The target is an EthD domain-containing protein from Actinomycetes.

Target sequence: MEKLVYLLWAESDTVAEDLAGTVATKLLEIDGVRGVQVNVSDSAVAGAMLRITTFDRPVSAIASVWVDSSAQLSARLAAVFATVCSDVAGYLVTESVAIEPPRSEAGERSSGLANVAILRRPADLDRDDWLDRWLGPHTRVAIETQDTFGYVRNAIVRSVTPGASPIDGIVEELFPIAALSDPHAFYGSAGDADELTQRITRLMASVATFGADRDLDVVPTSRYVFREPFAK

Starting minibinder: MKKKYNLEAKIFRTKKGKQLIVFRLPIEAENPEEALEIFEEMLEIFIFVGTERIRIMDEDDELEEFIEIKEEE

This is the structural model for those sequences.
């Protein structure tokens, strides 16, 4: 089983409904699709504290599709997304789960805020060193400085759509919904201003070690799971 | 008496790649000037440097004051 992640751009106000409706239905009907998750930057997260756009336009949604064969299905999946999206960039990834996301009801909005970060490796860091910093010591720092209850890292293997911009990682972190607008809820500092500052400072120092202080996108999203890829 | 404000900065950063950063916080303050001061302290903690446009709005985003702050050359 392989994981594909698609970055989606849409100009329509209905993209969230379309992705959760007709698109999800079409994906679930494709033989060899084992799981479907969609993260949409919709009205439920419009008040989010932070958004960073390094692409020419903000990413509208991120779709995760687990398949039997990316070679067989990647182009067909991209064509489905293109029915409602103005741009589609697909990637084959390796997934590393640091905190298992809670199960949610199929097709219902998952609790909280799902922040999606898109990472680009600095040219002066080789891939193995970059992966070690990001997936090694940064893992503990991210967990200890934030009130994250789901944490999934996707390392890019290769693009699967023509013209896809080079990126190196896609990260999903789940936060309590209060984290949309309350830094104490985001960082787990419980109203302690000194603790908040210490956590932010420690996190910023850690992200700088693998270049995530620059050339990133941060996209606040609502998370929808239409089929879990791994039963039980 | 404290009121609720919504402050939002749009920051165009060029030193670390071309980026648009949108940073937004609800803030309780006596007046818009105090709200801006609190907001600017938070911006410094996040080390957001660049061309800025800051909007100050009431709780419902209905009233708007508007300040643009540009990064030093």
């Amino acid at each position: 089983m392989e994981k594909l992640v698609y970055l989606l751009w849409a100009e329509s106000d209905t993209v969230a409904e379309d992705l959760a409706g007709t698109v999800a239905t079409k994906l679930l009907e494709i033989d060899g699709v084992r799981g479907v998750q969609v993260n949409v930057s919709d009205s439920a997260v419009a008040g989010a504290m932070l958004r960073i756009t390094t692409f020419d336009r903000p990413v509208s949604a991120i779709a995760s599709v687990w398949v039997d064969s990316s070679a067989q299905l990647s182009a067909r999946l991209a064509a489905v997304f293109a029915t409602v999206c103005s741009d589609v960039a697909g990637y084959l990834v390796t997934e590393s789960v640091a905190i298992e996301p809670p199960r949610s009801e199929a097709g219902e909005r998952s609790s909280g805020l799902a922040n999606v970060a898109i990472l680009r490796r600095p040219a002066d860091l080789d891939r193995d060193d970059w992966l070690d910093r990001w997936l090694g010591p940064h893992t503990r720092v991210a967990i200890e400085t934030q009130d994250t209850f789901g944490y999934v890292r996707n390392a890019i293997v290769r693009s699967v759509t023509p013209g896809a911009s080079p990126i190196d990682g896609i990260v999903e972190e789940l936060f309590p919904i209060a984290a949309l607008s309350d830094p104490h809820a985001f960082y787990g500092s419980a109203g302690d201003a000194d603790e908040l500052t210490q956590r932010i400072t420690r996190l910023m120092a850690s992200v700088a070690t693998f270049g995530a202080d620059r050339d990133l996108d941060v996209v606040p999203t609502s998370r929808y799971v239409f089929r879990e890829p791994f039963a039980k | 008496m404290k009121k609720k404000y919504n402050l939002e900065a749009k920051i165009f950063r060029t030193k670390k790649g071309k980026q648009l950063i949108v940073f937004r916080l609800p803030i309780e303050a006596e007046n818009p000037e105090e709200a801006l001061e609190i907001f600017e302290e938070m911006l410094e903690i996040f080390i957001f440097v660049g061309t800025e446009r800051i909007r100050i709005m009431d709780e419902d985003d209905e009233l708007e004051e508007f300040i643009e702050i540009k990064e030093e050359e």

Every verdict on binding here comes from a computed assessment of the interface, so structures and outcomes alike are predictions, not measurements.

What does the binder mutation Gln19Glu do? In the starting design, our first reference, Gln19 on strand 2 rests against target Ile52 and hydrogen-bonds to target Thr54 and the Leu216 backbone.

Prediction: The effect is neutral, and the reference stays. Glutamate shifts toward target Arg214 and Asp215 and bonds to the Asp215 and Leu216 backbones, apparently an even trade.

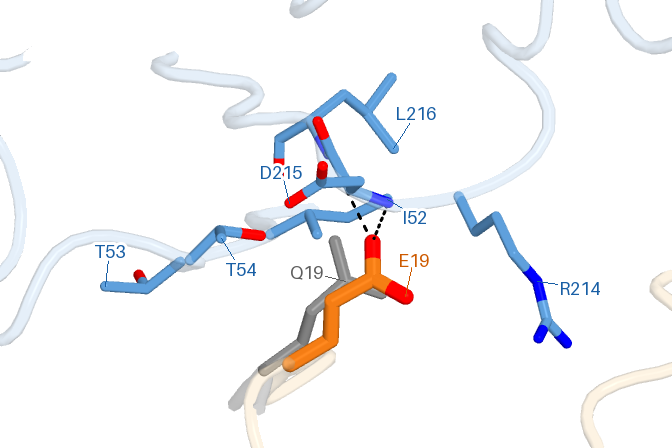
Gln19Glu near target Ile52, Thr54 and Arg214 to Leu216, with the old side chain gray, the new one orange and the target blue. Only one of the repeated predictions is pictured each time, with dashes for its possible hydrogen bonds; the text goes by what most predictions agree on, which may be fewer bonds.

How about Ile45Leu with Phe46His, on the binder's first helix? Both original residues touch target Ile200, and Phe46 also meets target Tyr187.

Prediction: The effect is positive, and this mutant becomes the reference. Both keep those partners, while Leu45 adds target Thr197 and His46 adds target Met204 and a hydrogen bond to Tyr187. Binder Met42 also reaches target Leu196 and Ile200. Broader packing and the polar bond may both help, though neither mutation is tested alone.

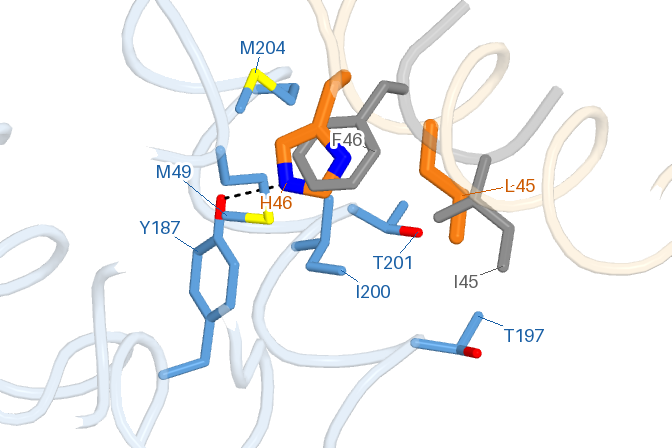
Ile45Leu and Phe46His with target Tyr187, Thr197, Ile200 and Met204.

What follows from Phe23Asp and Met57Phe? Binder Phe23, on strand 2, lies against target Met49 and Leu50, while Met57 on strand 3 has no regular partner.

Prediction: Strongly negative, with no reliable model of the complex. A charge facing hydrophobic residues is a plausible cause, but the bulkier residue at 57 could also disturb the binder's fold.

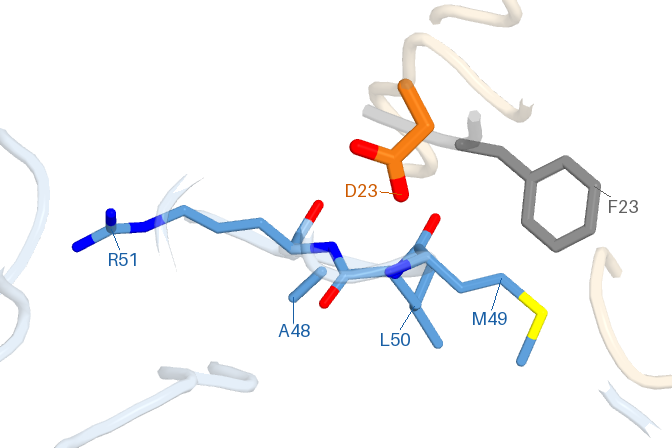
Phe23Asp overlaid on the reference pose, beside target Met49 and Leu50.

What if Ile21His changes the strand 2 residue that leans on target Ile52?

Prediction: This single mutation has a large negative effect. Histidine still touches Ile52, and binder Phe48 gains target Leu50, but binder Phe23 and Arg24 lose packing around target Met49. The bulky, polar ring probably fits this greasy spot poorly and unsettles the strand.

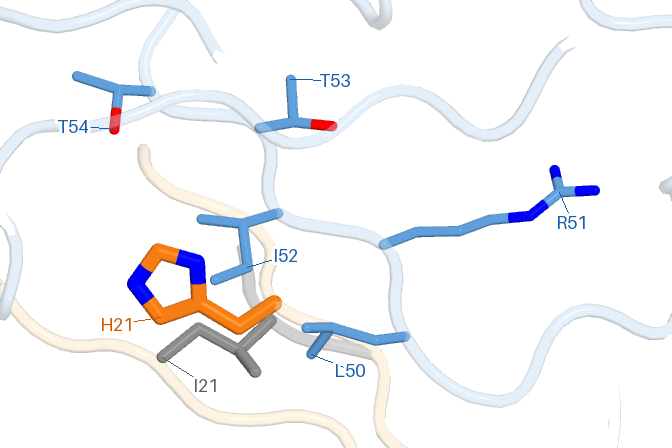
Ile21His alongside target Leu50 to Thr54.

How does the binder respond to Arg24Lys plus Leu45Gly? Its Arg24, on strand 2, touches target Gly47 and Met49 and pairs with the latter's backbone. Its Leu45 covers target Thr197 and Ile200.

Prediction: The pair comes out negative. Lysine keeps the pairing and bonds to the backbone of target Ala46, but glycine only grazes the target helix, and binder Met42 loses Ile200. Reduced helix packing may explain the result, though the lysine could contribute.

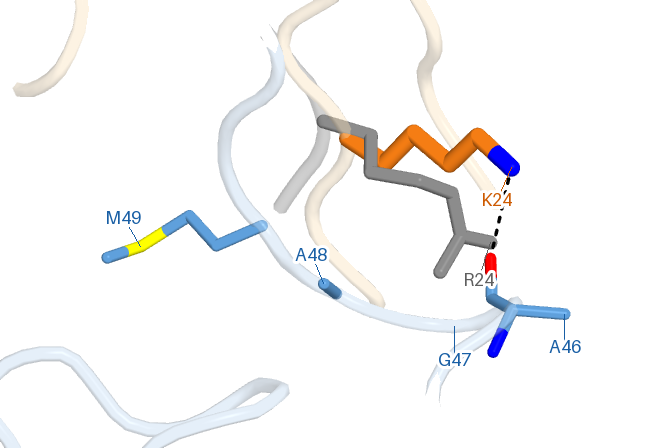
Arg24Lys next to target Ala46 to Met49.

And Lys18Ser with Arg24Ile? Binder Lys18, in a loop, skims target Thr53 to Phe55, while binder Arg24 lies along target Gly47 and Met49.

Prediction: The effect is negative here too. Serine remains marginal, and isoleucine retains only the backbone pairing with Met49. A short, branched side chain probably cannot follow the target loop as arginine does.

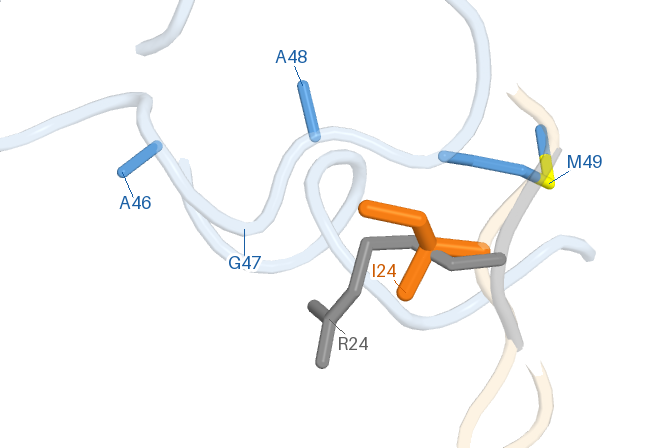
Arg24Ile with target Gly47, Ala48 and Met49.

What happens when Gln19Glu comes with Ala35Val? Binder Gln19 now contacts target Ile52 and Thr54, and Ala35, on the binder's first helix, makes no lasting target contact.

Prediction: The outcome is sharply negative, and the binder cannot be placed with confidence. Gln19Glu was neutral in the starting design, so valine may be crowding the fold, although glutamate could behave differently in this background.

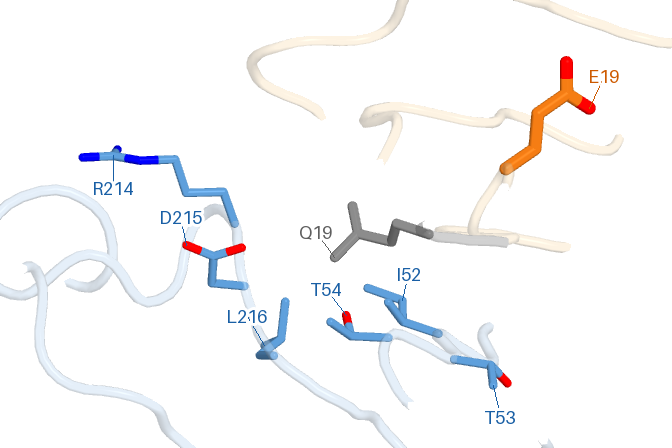
Gln19Glu overlaid on the reference pose, near target Ile52, Thr54 and Leu216.

Where do His46Glu and Met57Ser lead? Binder His46 hydrogen-bonds to target Tyr187 and touches Ile200 and Met204 nearby, whereas binder Met57 has no consistent partner.

Prediction: Essentially no change, so neither is kept. Glutamate loses Met204 but preserves the Tyr187 bond and Ile200 contact, and binder Glu52 picks up target Arg214. The hydrogen bond may matter more than the ring.

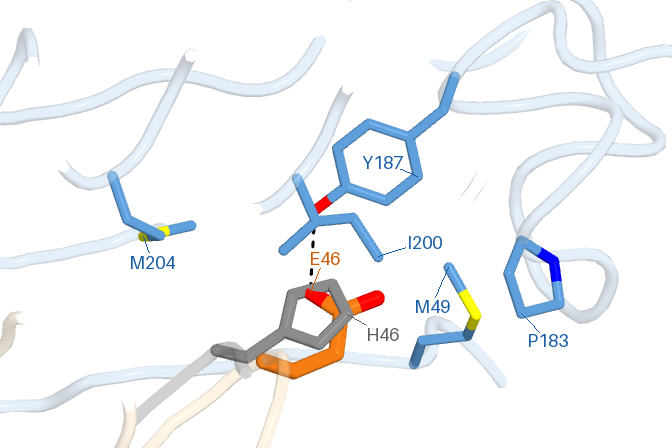
His46Glu among target Tyr187, Ile200 and Met204.

What does Leu20Glu bring? Binder Leu20, on strand 2, pairs with target Thr53 backbone to backbone.

Prediction: A neutral result leaves the reference in place. The pairing persists, and binder Phe48 gains target Met204 and Asp213. The swap is probably tolerated because this position works through its main chain.

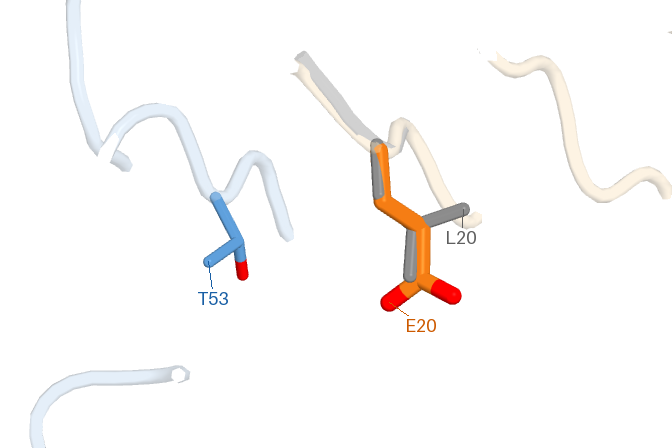
Leu20Glu beside target Thr53.

How does Lys16Gly fare? This binder loop residue formed a salt bridge with target Asp213 in the starting design but has no persistent contact in the reference.

Prediction: Its effect is positive, making this the new reference. Glycine has no partner either. Binder Gln19 regains its bond to target Leu216 and binder Phe48 meets target Leu50, while the binder's Arg24 and Met42 shed some packing. Glycine may let the loop settle differently, but the contacts offer no direct explanation.

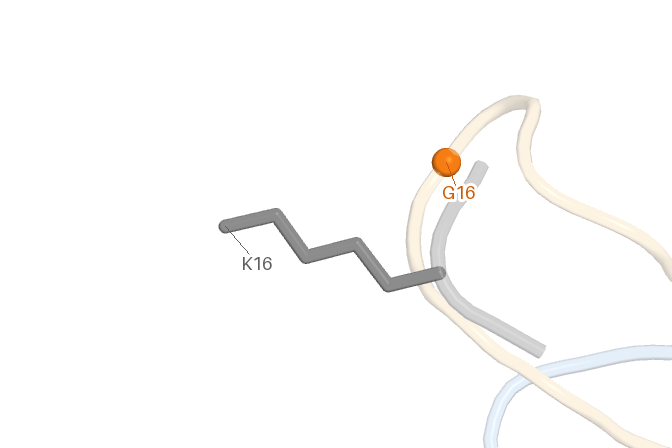
Lys16Gly, with the previous binder overlaid on the mutant's pose.

What about Arg24Ile alone? Binder Arg24 now hydrogen-bonds to the backbone of target Ala46, besides pairing with target Met49.

Prediction: On its own, the mutation is negative. The pairing survives, but the Ala46 bond goes. Binder Phe48 also loses target Leu50, though binder Met42 regains target Leu196. This suggests that reach and a polar tip are useful here.

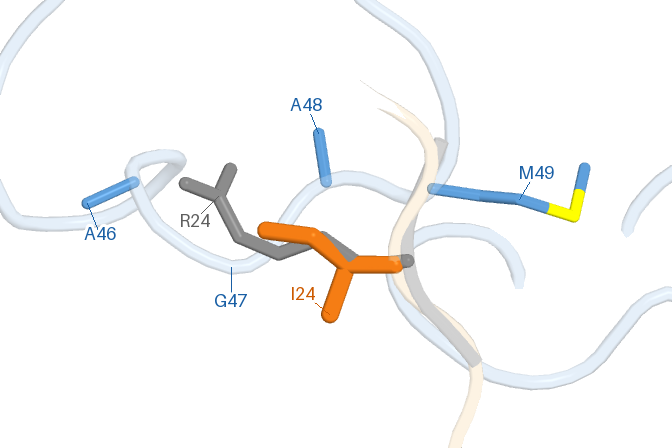
Arg24Ile facing target Ala46 to Met49.

What do Ile21Phe and Leu45Gln do together? Binder Ile21 rests on target Ile52, and binder Leu45 lies over Thr197 and Ile200 of the target helix.

Prediction: The effect is large and negative, and the modelled complex is too uncertain to read contacts from. Phenylalanine, like histidine, may be too bulky at 21, and glutamine may be too polar beside Ile200. Either could be responsible.

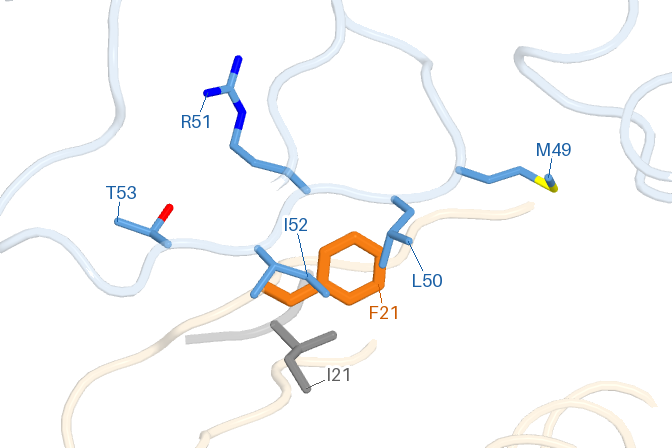
Ile21Phe overlaid on the reference pose, alongside target Met49 to Thr53.

What comes of His46Asn with Glu65Met? Binder His46 engages target Tyr187, Ile200 and Met204, while Glu65, on binder strand 4, has no stable target contact.

Prediction: Together they have a negative effect. Asparagine merely brushes Tyr187 and Ile200, without the hydrogen bond, and methionine finds no partner. Binder Arg24 gains packing while binder Phe48 loses some. Asparagine may be too short to bridge a gap that histidine and glutamate span, though Glu65Met could play a part.

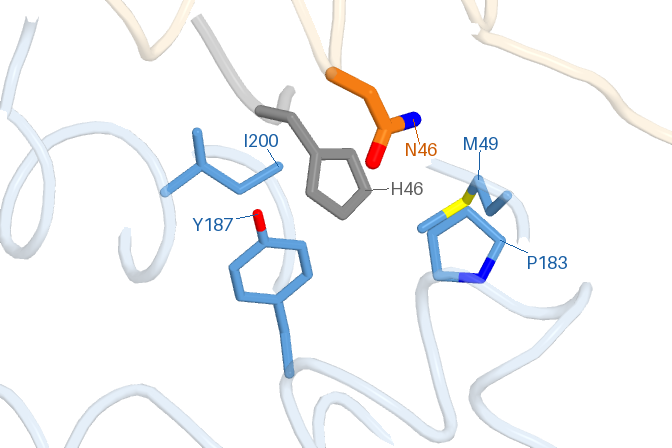
His46Asn near target Tyr187 and Ile200, with the reference overlaid on the mutant's pose.

How do Leu25Gly and Phe48Ser play out? Binder Leu25, on strand 2, sits against target Met49 and Pro183, and binder Phe48 reaches from a loop to target Leu50.

Prediction: The effect is heavily negative. Neither replacement holds a target contact, and extra packing by binder Arg24 does not compensate. Losing hydrophobic cover is the likely cause, with each mutation's share unknown.

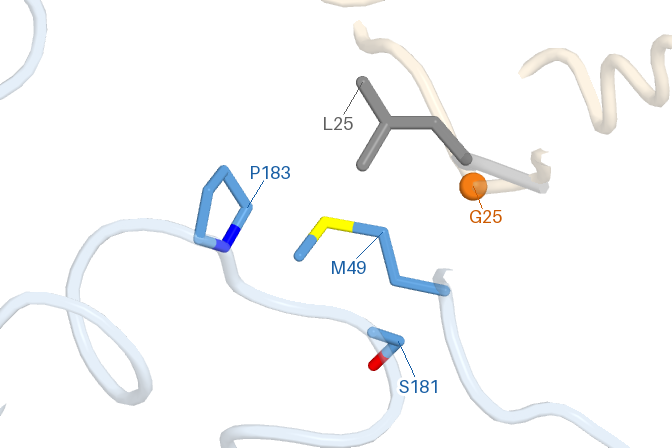
Leu25Gly with target Met49, Ser181 and Pro183.

What is the effect of Ile47Gly with Thr51Asp? Binder Ile47, in a loop, only grazes target Met204, and Thr51, on binder strand 3, has no regular target partner.

Prediction: Positive, so the mutant takes over as the reference. Neither new residue keeps hold of the target, but binder Phe48 adds target Ile52, while binder Leu25 loses target Met49. A more flexible loop may help Phe48 settle in, though the contacts do not show which mutation matters.

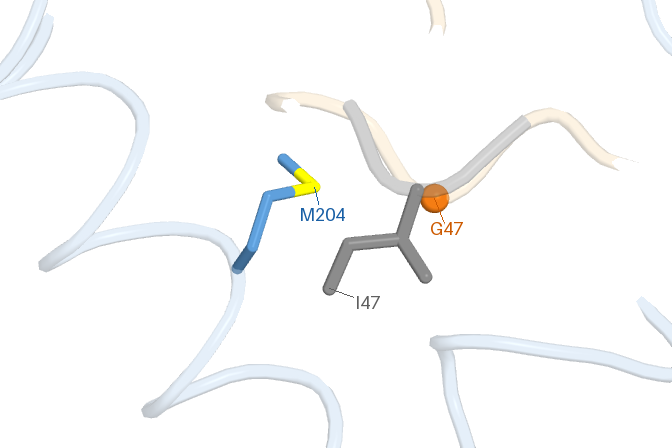
Ile47Gly beside target Met204.

This mutant is the best of the series. It carries Lys16Gly, Ile45Leu, Phe46His, Ile47Gly and Thr51Asp, whose combined predicted effect relative to the start is strongly positive, and its interface is modelled with confidence.

Final minibinder: MKKKYNLEAKIFRTKGGKQLIVFRLPIEAENPEEALEIFEEMLELHGFVGDERIRIMDEDDELEEFIEIKEEE

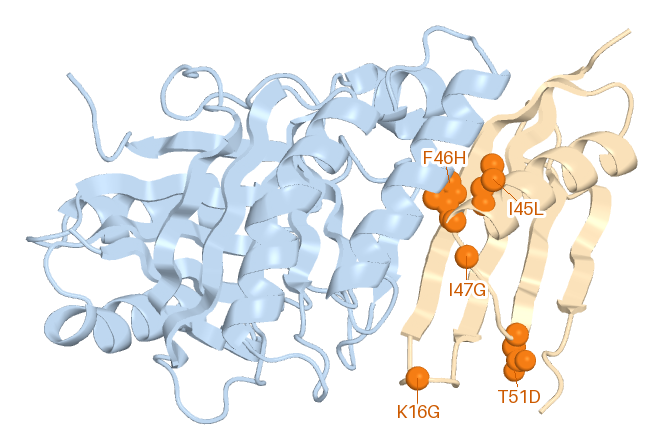
The whole final complex, with the target pale blue, the binder pale orange and the side chains that differ from the start as orange spheres.

Against this target, the predictions favor a binder strand whose positions 20, 22 and 24 pair with the backbone of target Thr53, Arg51 and Met49. Position 20 tolerates a charge, while 24 prefers a long, polar-tipped arginine to isoleucine. Hydrophobic binder residues surround this pairing: Ile21 on target Ile52, Phe23 on Met49, Leu25 on Pro183, and Phe48 on Leu50 and Ile52. Binder Arg13 and Gln19 add hydrogen bonds to target loops.

On the binder's helix, the predictions favor Met42 and Leu45 over target Ile200, and a side chain at 46, such as histidine or glutamate, that can reach and hydrogen-bond to target Tyr187. Glycine suits the binder loop at 16, and possibly at 47. They argue against a ring at 21 and, mostly on the evidence of paired mutations, against replacing the hydrophobic contacts with tiny, polar or charged residues.